User: The target is a DUF4325 domain-containing protein.

Target sequence: MNSQQPKDKQLSVADDFSPFPAGRFHDDGEFNGTRFREDFLVPALQALEPAGHLIVTFEGVAGLGSSFLDEAFGGLVRVDGYSKERLDECLEISAGADHELDDFVELALRYIQRAAEG

Starting binder: QRRLYRRQKRRIAKYVQELYERIAKRGKVPRSELDRKRKEFEKVLDSDDDDEPQVSKLARAAQEIIALYRAQQ

Backbone model:
């Protein structure tokens, strides 16, 4: 199927979840990394069409903690069994126009890599 | 990593200031409650720590303020 828009899914941390995500587990607050992974990331990945991509944007988020990112994204590998290769094919993480968030995109990708290593 | 966390603290503080101004302008939240939550946030912000636990604590304090915004009638 050429030239038609793919069935990519968009997920906005700021708009769909919280502009202030924080913490790893449910006891760390309502907008924690486990909740984001279980209630938003995994369902969106599971609903992808073949060759579809999930685009997760950090645009609009005020700040992102390392525990949040590790649990949300590293947890995809550790808990939900995604391979790094599969995530490279179907998951894109973006800062949008907010280049101050580029470091957090890199950190999220780093946590996926570390989880894949072992 | 301290540079990263210091930048995060600044971003959260700027966002909270804008949110406070928006809530106050709408006038639907008791000013005393808004100011109390803002003071609690500023107390957390005054820490000299630039690490992940401090950023998380600050984000949770910010969540209390945005909850006031979402609870407006």
């Amino acid at each position: 199927m050429n030239s038609q828009q793919p069935k990519d899914k968009q997920l906005s941390v700021a708009d769909d979840f919280s502009p202030f995500p924080a913490g790893r587990f449910h006891d760390d607050g309502e907008f924690n990394g486990t909740r984001f992974r279980e209630d938003f990331l995994v369902p969106a990945l599971q609903a992808l069409e073949p060759a579809g991509h999930l685009i997760v944007t950090f645009e609009g988020v005020a700040g992102l903690g390392s525990s949040f990112l590790d649990e949300a994204f590293g947890g995809l590998v550790r808990v939900d069994g995604y391979s790094k290769e599969r995530l490279d094919e179907c998951l894109e993480i973006s800062a949008g126009a907010d280049h101050e968030l580029d470091d957090f995109v890199e950190l999220a990708l780093r946590y996926i890599q570390r989880a894949a290593e072992g | 990593q301290r540079r990263l966390y210091r930048r995060q603290k600044r971003r959260i503080a700027k966002y909270v200031q804008e949110l406070y101004e928006r809530i106050a302008k709408r006038g639907k939240v008791p000013r005393s409650e808004l100011d109390r939550k803002r003071k609690e946030f500023e107390k957390v912000l005054d820490s000299d720590d630039d690490d992940e636990p401090q950023v998380s604590k600050l984000a949770r304090a910010a969540q209390e303020i945005i909850a006031l915004y979402r609870a407006q009638q």

Advisor: All structures and binding changes described here are computational predictions, not experimental observations.

User: The first step is Q63N, in binder helix 3. Q63 hydrogen-bonds to the backbone of target F20 and rests against target F31. What happens?

Advisor: Predicted affinity increases greatly, and this design becomes the incumbent, the best so far and the base for further substitutions. N63 keeps both interactions, adds a hydrogen bond to target S18 and lies against F20. The shorter amide probably fits this target loop more closely. Binder R70 also gains a hydrogen bond to the backbone of target A14.

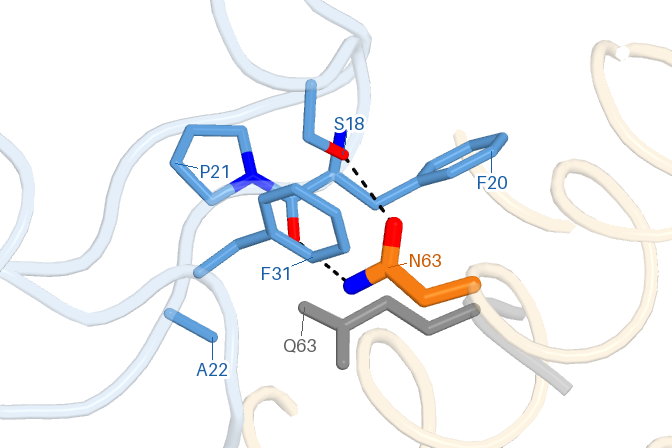
Q63N near target S18, F20 and F31, with the old side chain gray, the new one orange and target residues blue. Throughout, dashed lines are the polar contacts of just the one model drawn; a bond that most other predictions lack is treated as absent in the text.

User: What about A67L? This helix 3 alanine has no consistent contact with the target.

Advisor: Predicted affinity is essentially unchanged, so A67 stays. Leucine reaches target F31, but contacts elsewhere disappear, including the salt bridge from binder R7 to target D103. The gain and losses may cancel.

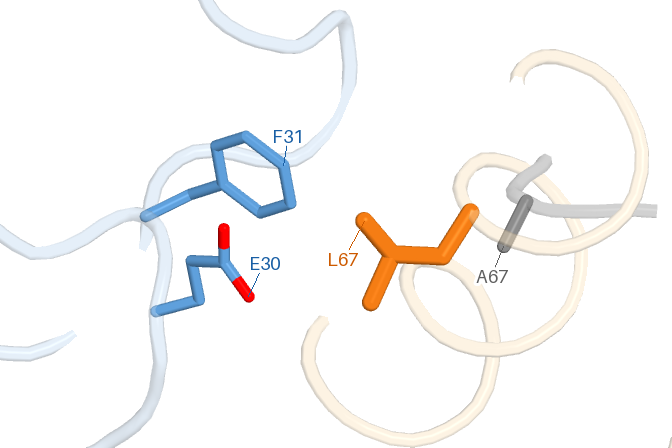
A67L beside target E30 and F31.

User: Next come R7D and I12S together, in helix 1. R7 pairs with target D103, and I12 sits against target F20 and A62.

Advisor: The pair underperforms in silico and is dropped. D7 makes no lasting contact, and S12 only grazes the isoleucine's partners. An acid near the target's acidic E100 and D103 could be unfavorable, as could losing hydrophobic cover over F20, but this step cannot separate the two.

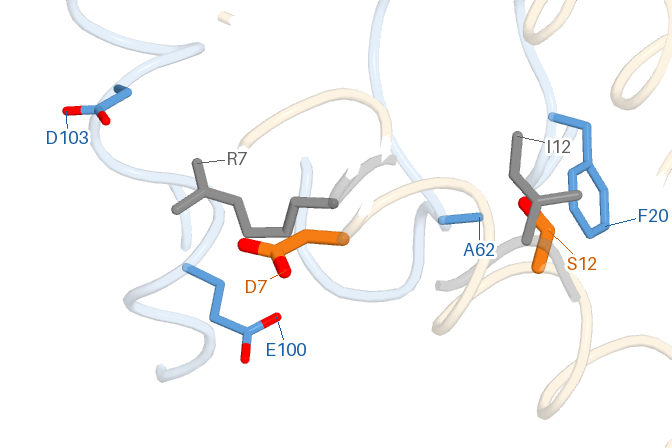
R7D and I12S with target F20, A62, E100 and D103.

User: And L4F, where the helix 1 leucine leans on target F104?

Advisor: The modelled interface holds about level, and the incumbent keeps L4. Phenylalanine meets the same target residue, so the larger ring apparently offers nothing beyond what leucine provides.

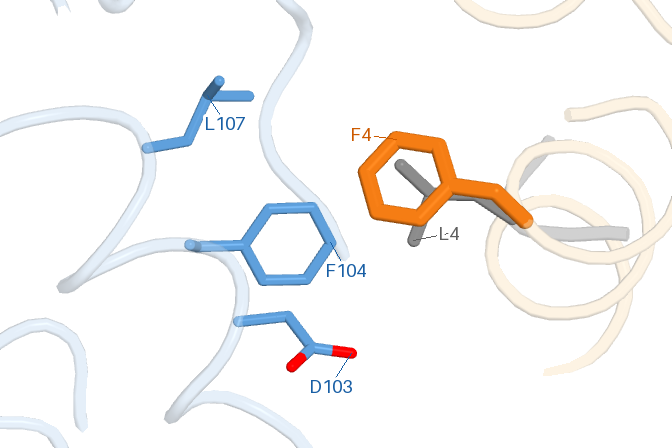
L4F near target D103, F104 and L107.

User: How do Y15W and R70Q fare together? Y15, in helix 1, touches target P19, F20 and A62. R70, in helix 3, hydrogen-bonds to the target backbone at A14 and F17.

Advisor: The modelled interface deteriorates severely, and neither is kept. The binder can no longer be placed reliably on the target, so there are no new contacts to interpret. Tryptophan may be too bulky, or glutamine too short for those backbone bonds, but neither can be singled out.

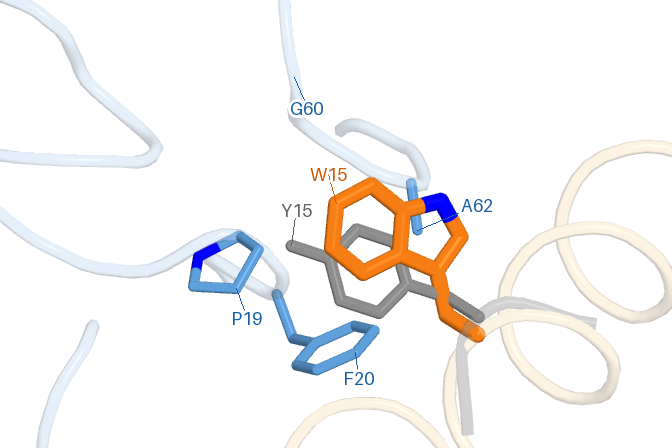
Y15W with target P19, F20, G60 and A62.

User: What does E52A do? The helix 3 glutamate hydrogen-bonds to target S66 and S67, including the S67 backbone.

Advisor: Predicted affinity decreases, so E52 remains. Alanine has no steady hold on the target. A carboxylate can accept hydrogen bonds from serine hydroxyls and backbone amides at the start of a helix, and a methyl group cannot, which likely explains the loss.

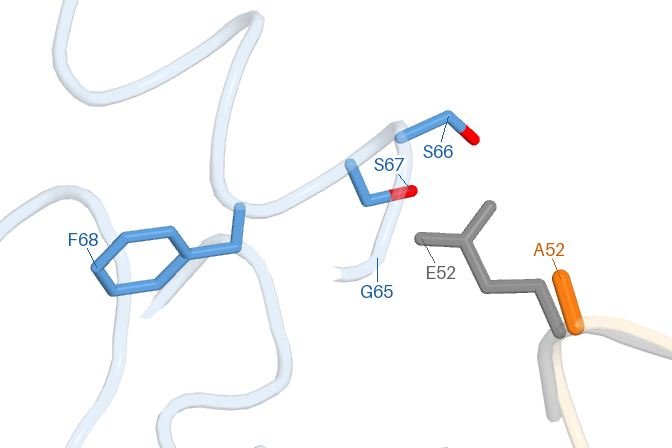
E52A beside target G65, S66, S67 and F68.

User: Binder A62, in helix 3, lies against target F20. What comes of A62F?

Advisor: It underperforms the incumbent in silico and is set aside. The ring reaches target P19, F20 and A62, but binder Y15 and V16 lose contact with F20. The added bulk seems to displace packing that helix 1 already supplies.

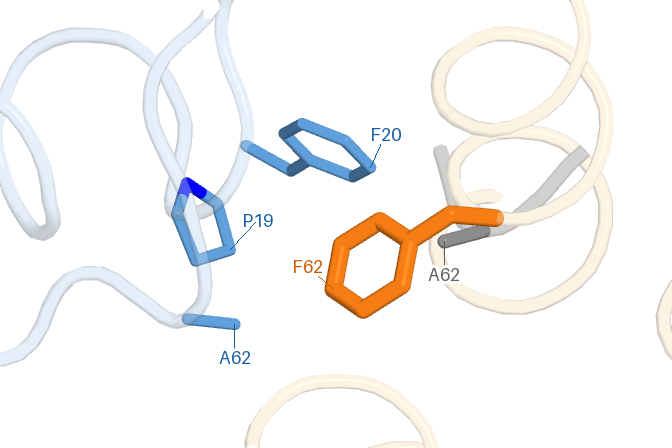
Binder A62F with target P19, F20 and A62.

User: And I66F? This helix 3 isoleucine covers target P19 and F20.

Advisor: The modelled interface deteriorates, leaving I66 in place. Phenylalanine keeps those partners and adds target S18, while binder R70 loses its backbone hydrogen bonds and binder Y15 trades target P19 for V61. The ring may disturb its neighbors without enough in return, though the contacts do not settle the cause.

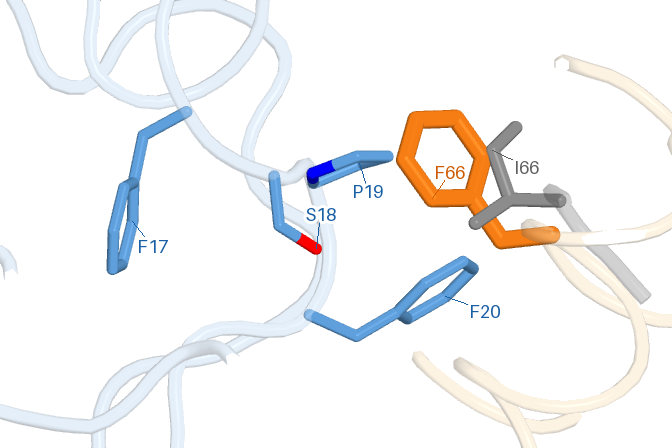
I66F near target F17, S18, P19 and F20.

User: What about R70F alone, replacing the arginine that bonds to the backbone of target A14 and F17?

Advisor: Predicted affinity decreases, and R70 is retained. F70 finds no stable partner. Its side chain cannot donate hydrogen bonds to backbone carbonyls, an interaction that appears useful in this incumbent.

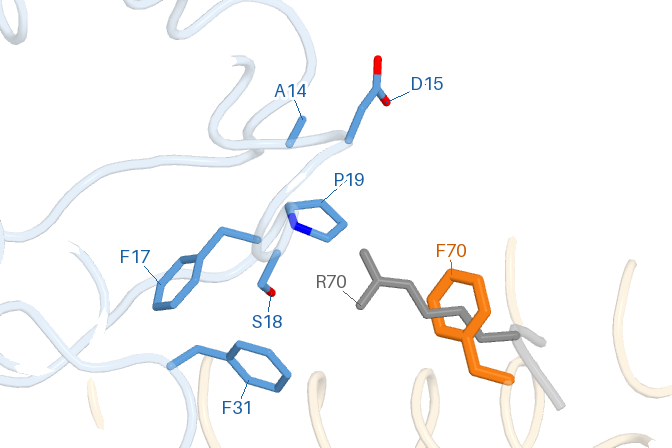
R70F with target A14, F17 and nearby residues.

User: The next step is L19Y, in helix 1, where leucine makes no regular contact with the target.

Advisor: The modelled interface improves, and Y19 joins the incumbent. Tyrosine settles against target P19 and F20, although binder Y15 leaves P19 and binder R7 loses its salt bridge. The longer aromatic side chain probably spans a gap that leucine cannot, extending the cover over this hydrophobic loop.

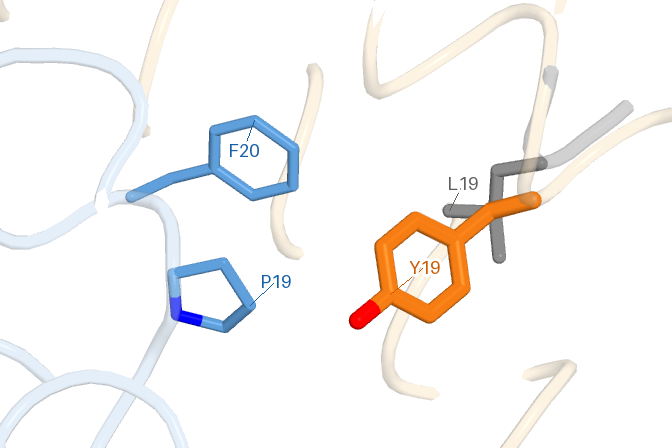
L19Y beside target P19 and F20.

User: How about E52S? Binder E52 now lies along target G65, S66 and S67, hydrogen-bonding to the side chains and backbones of both serines.

Advisor: This variant underperforms in silico, so glutamate stays. S52 makes no persistent contact. As with alanine, the network is lost, which suggests that polarity alone is insufficient and that glutamate's reach, its charge or both matter.

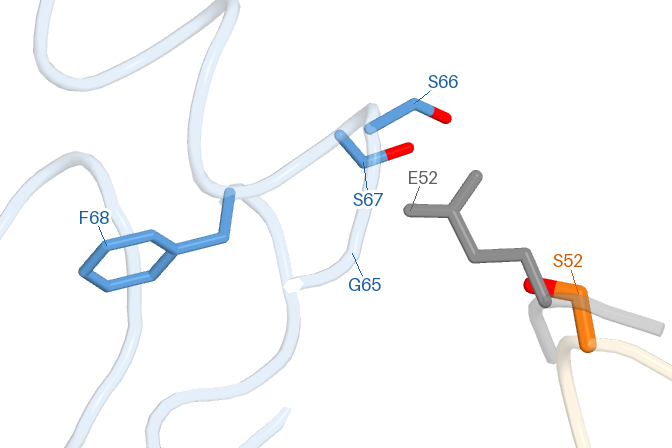
E52S near target G65, S66, S67 and F68.

User: Now take S56Q with R60N, both in helix 3. S56 only brushes target A22 and G23, while R60 rests on target G29.

Advisor: Predicted affinity increases, and both are carried forward. Q56 fits against target A22, G23 and D28, and both new amides hydrogen-bond to the D28 backbone. Neutral amides plausibly suit this exposed main chain, but the share due to each substitution is unknown.

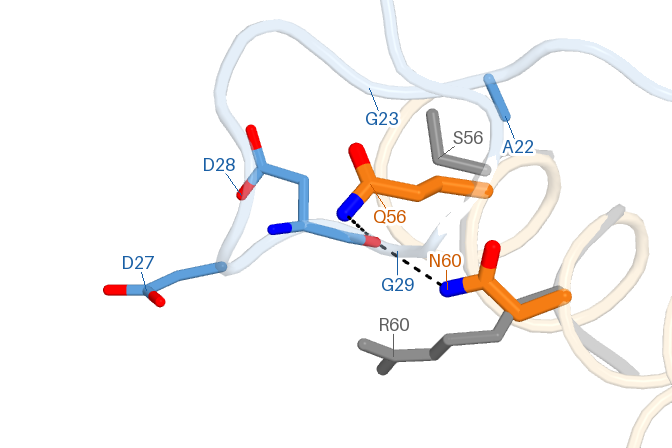
S56Q and R60N with target A22, G23, D28 and G29.

User: What does I66Y give? In this incumbent, I66 touches target F20.

Advisor: It outperforms the incumbent in silico and takes its place. Y66 contacts target P19 and F20, and binder L4 and R7 gain contacts with target F104 and E100, respectively. Binder R70 loses its backbone bonds just as with I66F, so that loss alone cannot explain the earlier result. The difference may lie in the hydroxyl, though it shows no hydrogen bond to the target, or in the surroundings, which now include binder Y19, Q56 and N60.

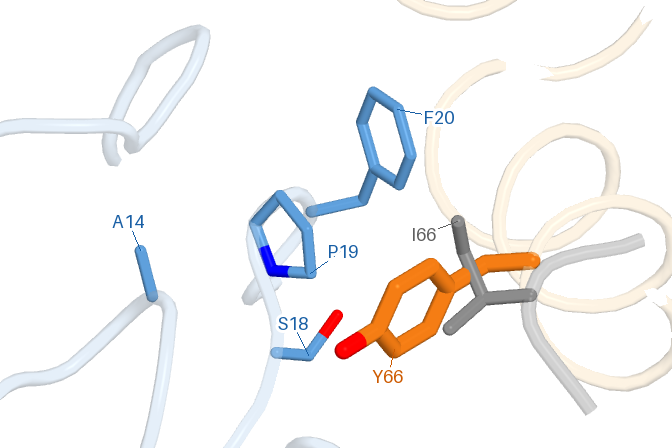
I66Y near target A14, S18, P19 and F20.

User: And R70K, with the arginine now just skimming target F31?

Advisor: Predicted affinity hardly moves, and the incumbent stands. Lysine makes no sustained contact. With the arginine's backbone bonds already gone, there is probably little left to lose here.

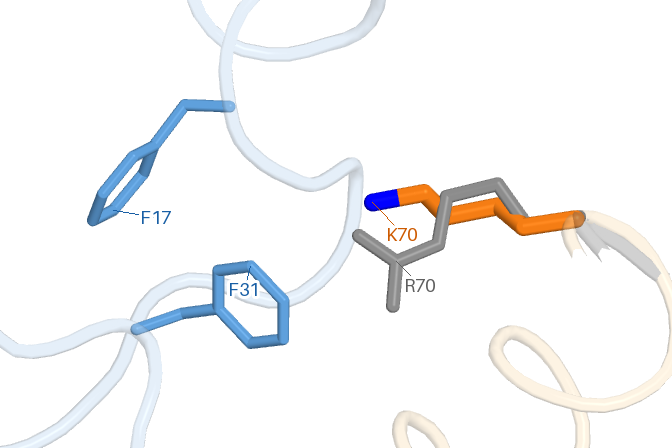
R70K beside target F17 and F31.

User: What happens with N63L? Binder N63 hydrogen-bonds to target S18 and the F20 backbone, and nestles against F20 and F31.

Advisor: The modelled interface deteriorates, so N63 is kept. Leucine still touches both rings but forms neither hydrogen bond, and binder A59 loses contact with target F20. New bonds from binder Y15 to the backbone of target G60 and V61 evidently do not compensate. Since leucine is similar in size, asparagine's polar group is the likely advantage.

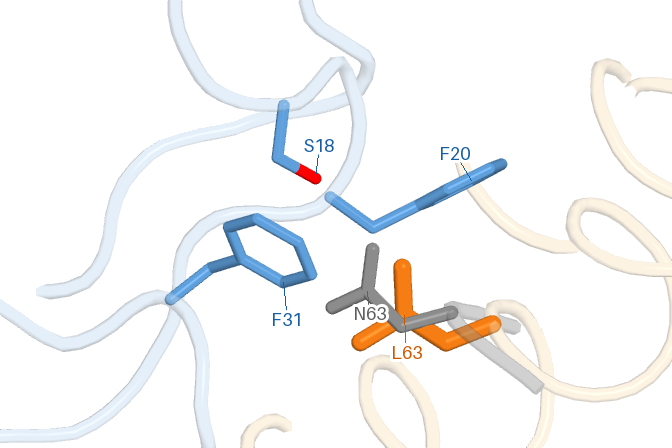
N63L with target S18, F20 and F31.

User: Next are Y5K and Q8M, in helix 1. Y5 has only a glancing contact with target S66, and Q8 lies against target G63 and F104.

Advisor: The pair performs about like the incumbent in silico and is not adopted. K5 has no steady partner, while M8 keeps the glutamine's contacts and adds target L64 and G65. Binder R10 loses its salt bridge to target E100, and binder E52 a hydrogen bond to target S67. Extra packing may offset these polar losses.

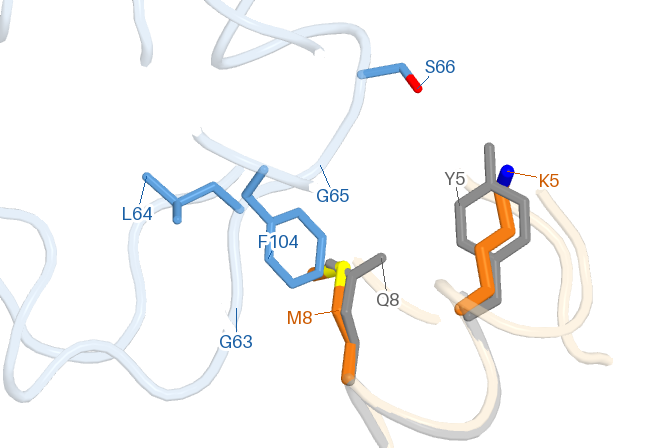
Y5K and Q8M near target G63, L64, G65, S66 and F104.

User: What about A62L, at the binder alanine that touches target F20?

Advisor: Predicted affinity decreases sharply, and alanine stays. Leucine contacts target P19 instead of F20, and binder L4, R7 and R11 lose contacts at target F104 and E100. Together with A62F, this suggests a tight space where larger side chains shift helix 1. The contacts do not clearly explain the size of the drop.

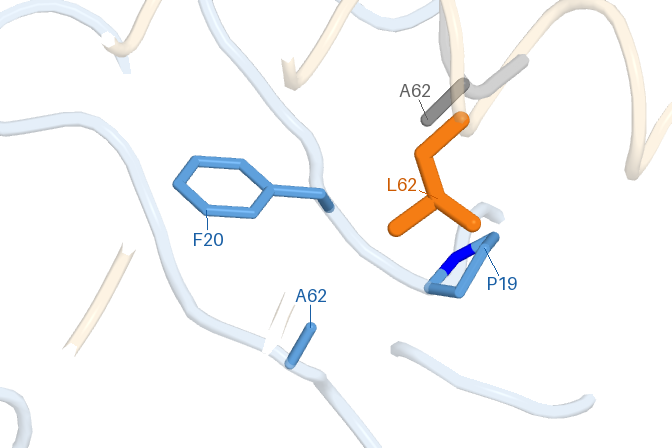
Binder A62L with target P19, F20 and A62.

User: And L4E? Binder L4 currently sits against target D103 and F104.

Advisor: The modelled interface is about as good as before, and L4 is retained. Glutamate makes only faint contact with F104. Binder R7 loses its interactions with target E100 and D103, while binder E52 gains a hydrogen bond to target S66. With L4F also neutral, this position appears tolerant.

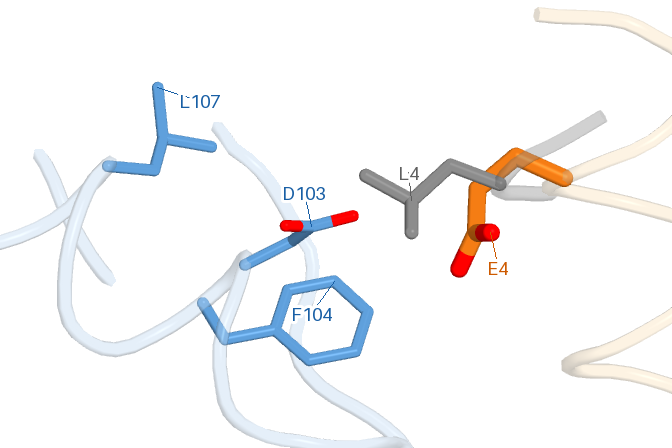
L4E near target D103, F104 and L107.

User: Which design is best overall?

Advisor: It is the incumbent carrying L19Y, S56Q, R60N, Q63N and I66Y. It far outperforms the starting binder in silico, and its interface is predicted with confidence.

Final binder: QRRLYRRQKRRIAKYVQEYYERIAKRGKVPRSELDRKRKEFEKVLDSDDDDEPQVQKLANAANEIYALYRAQQ

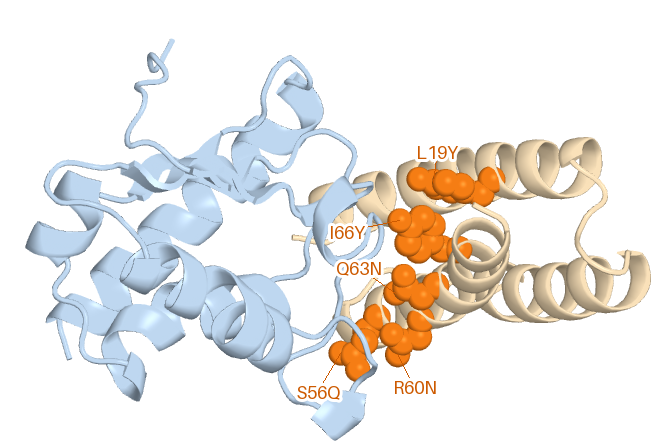
The final complex, with the target pale blue, the binder pale orange and side chains that differ from the start as orange spheres.

User: What does this target want from a binder?

Advisor: The predictions favor a close hydrophobic fit around target P19 and F20, built from binder I12, Y15, V16, Y19, A59, A62 and Y66. Tyrosine helps at binder position 19, and at 66 in a design that already has Y19, Q56 and N60, whereas binder position 62 does best as a small alanine.

Around that patch, they favor polar side chains of suitable length: asparagine at binder 63 for target S18 and the F20 backbone, glutamate at binder 52 for target S66 and S67, and the binder pair Q56 and N60 near target D28. Binder R11 forms modelled salt bridges with target D98 and E100, though no step tests it. Binder position 4 is forgiving, and position 70 accepts lysine once its backbone bonds are gone.

The predictions argue against bulk at binder 62, short neutral residues at 52, leucine at 63, and phenylalanine at 66 or 70 in the setting tested. They also disfavor R7D with I12S, and especially Y15W with R70Q. A side chain that touches more of the target does not necessarily raise predicted affinity, because its neighbors can lose contacts in exchange.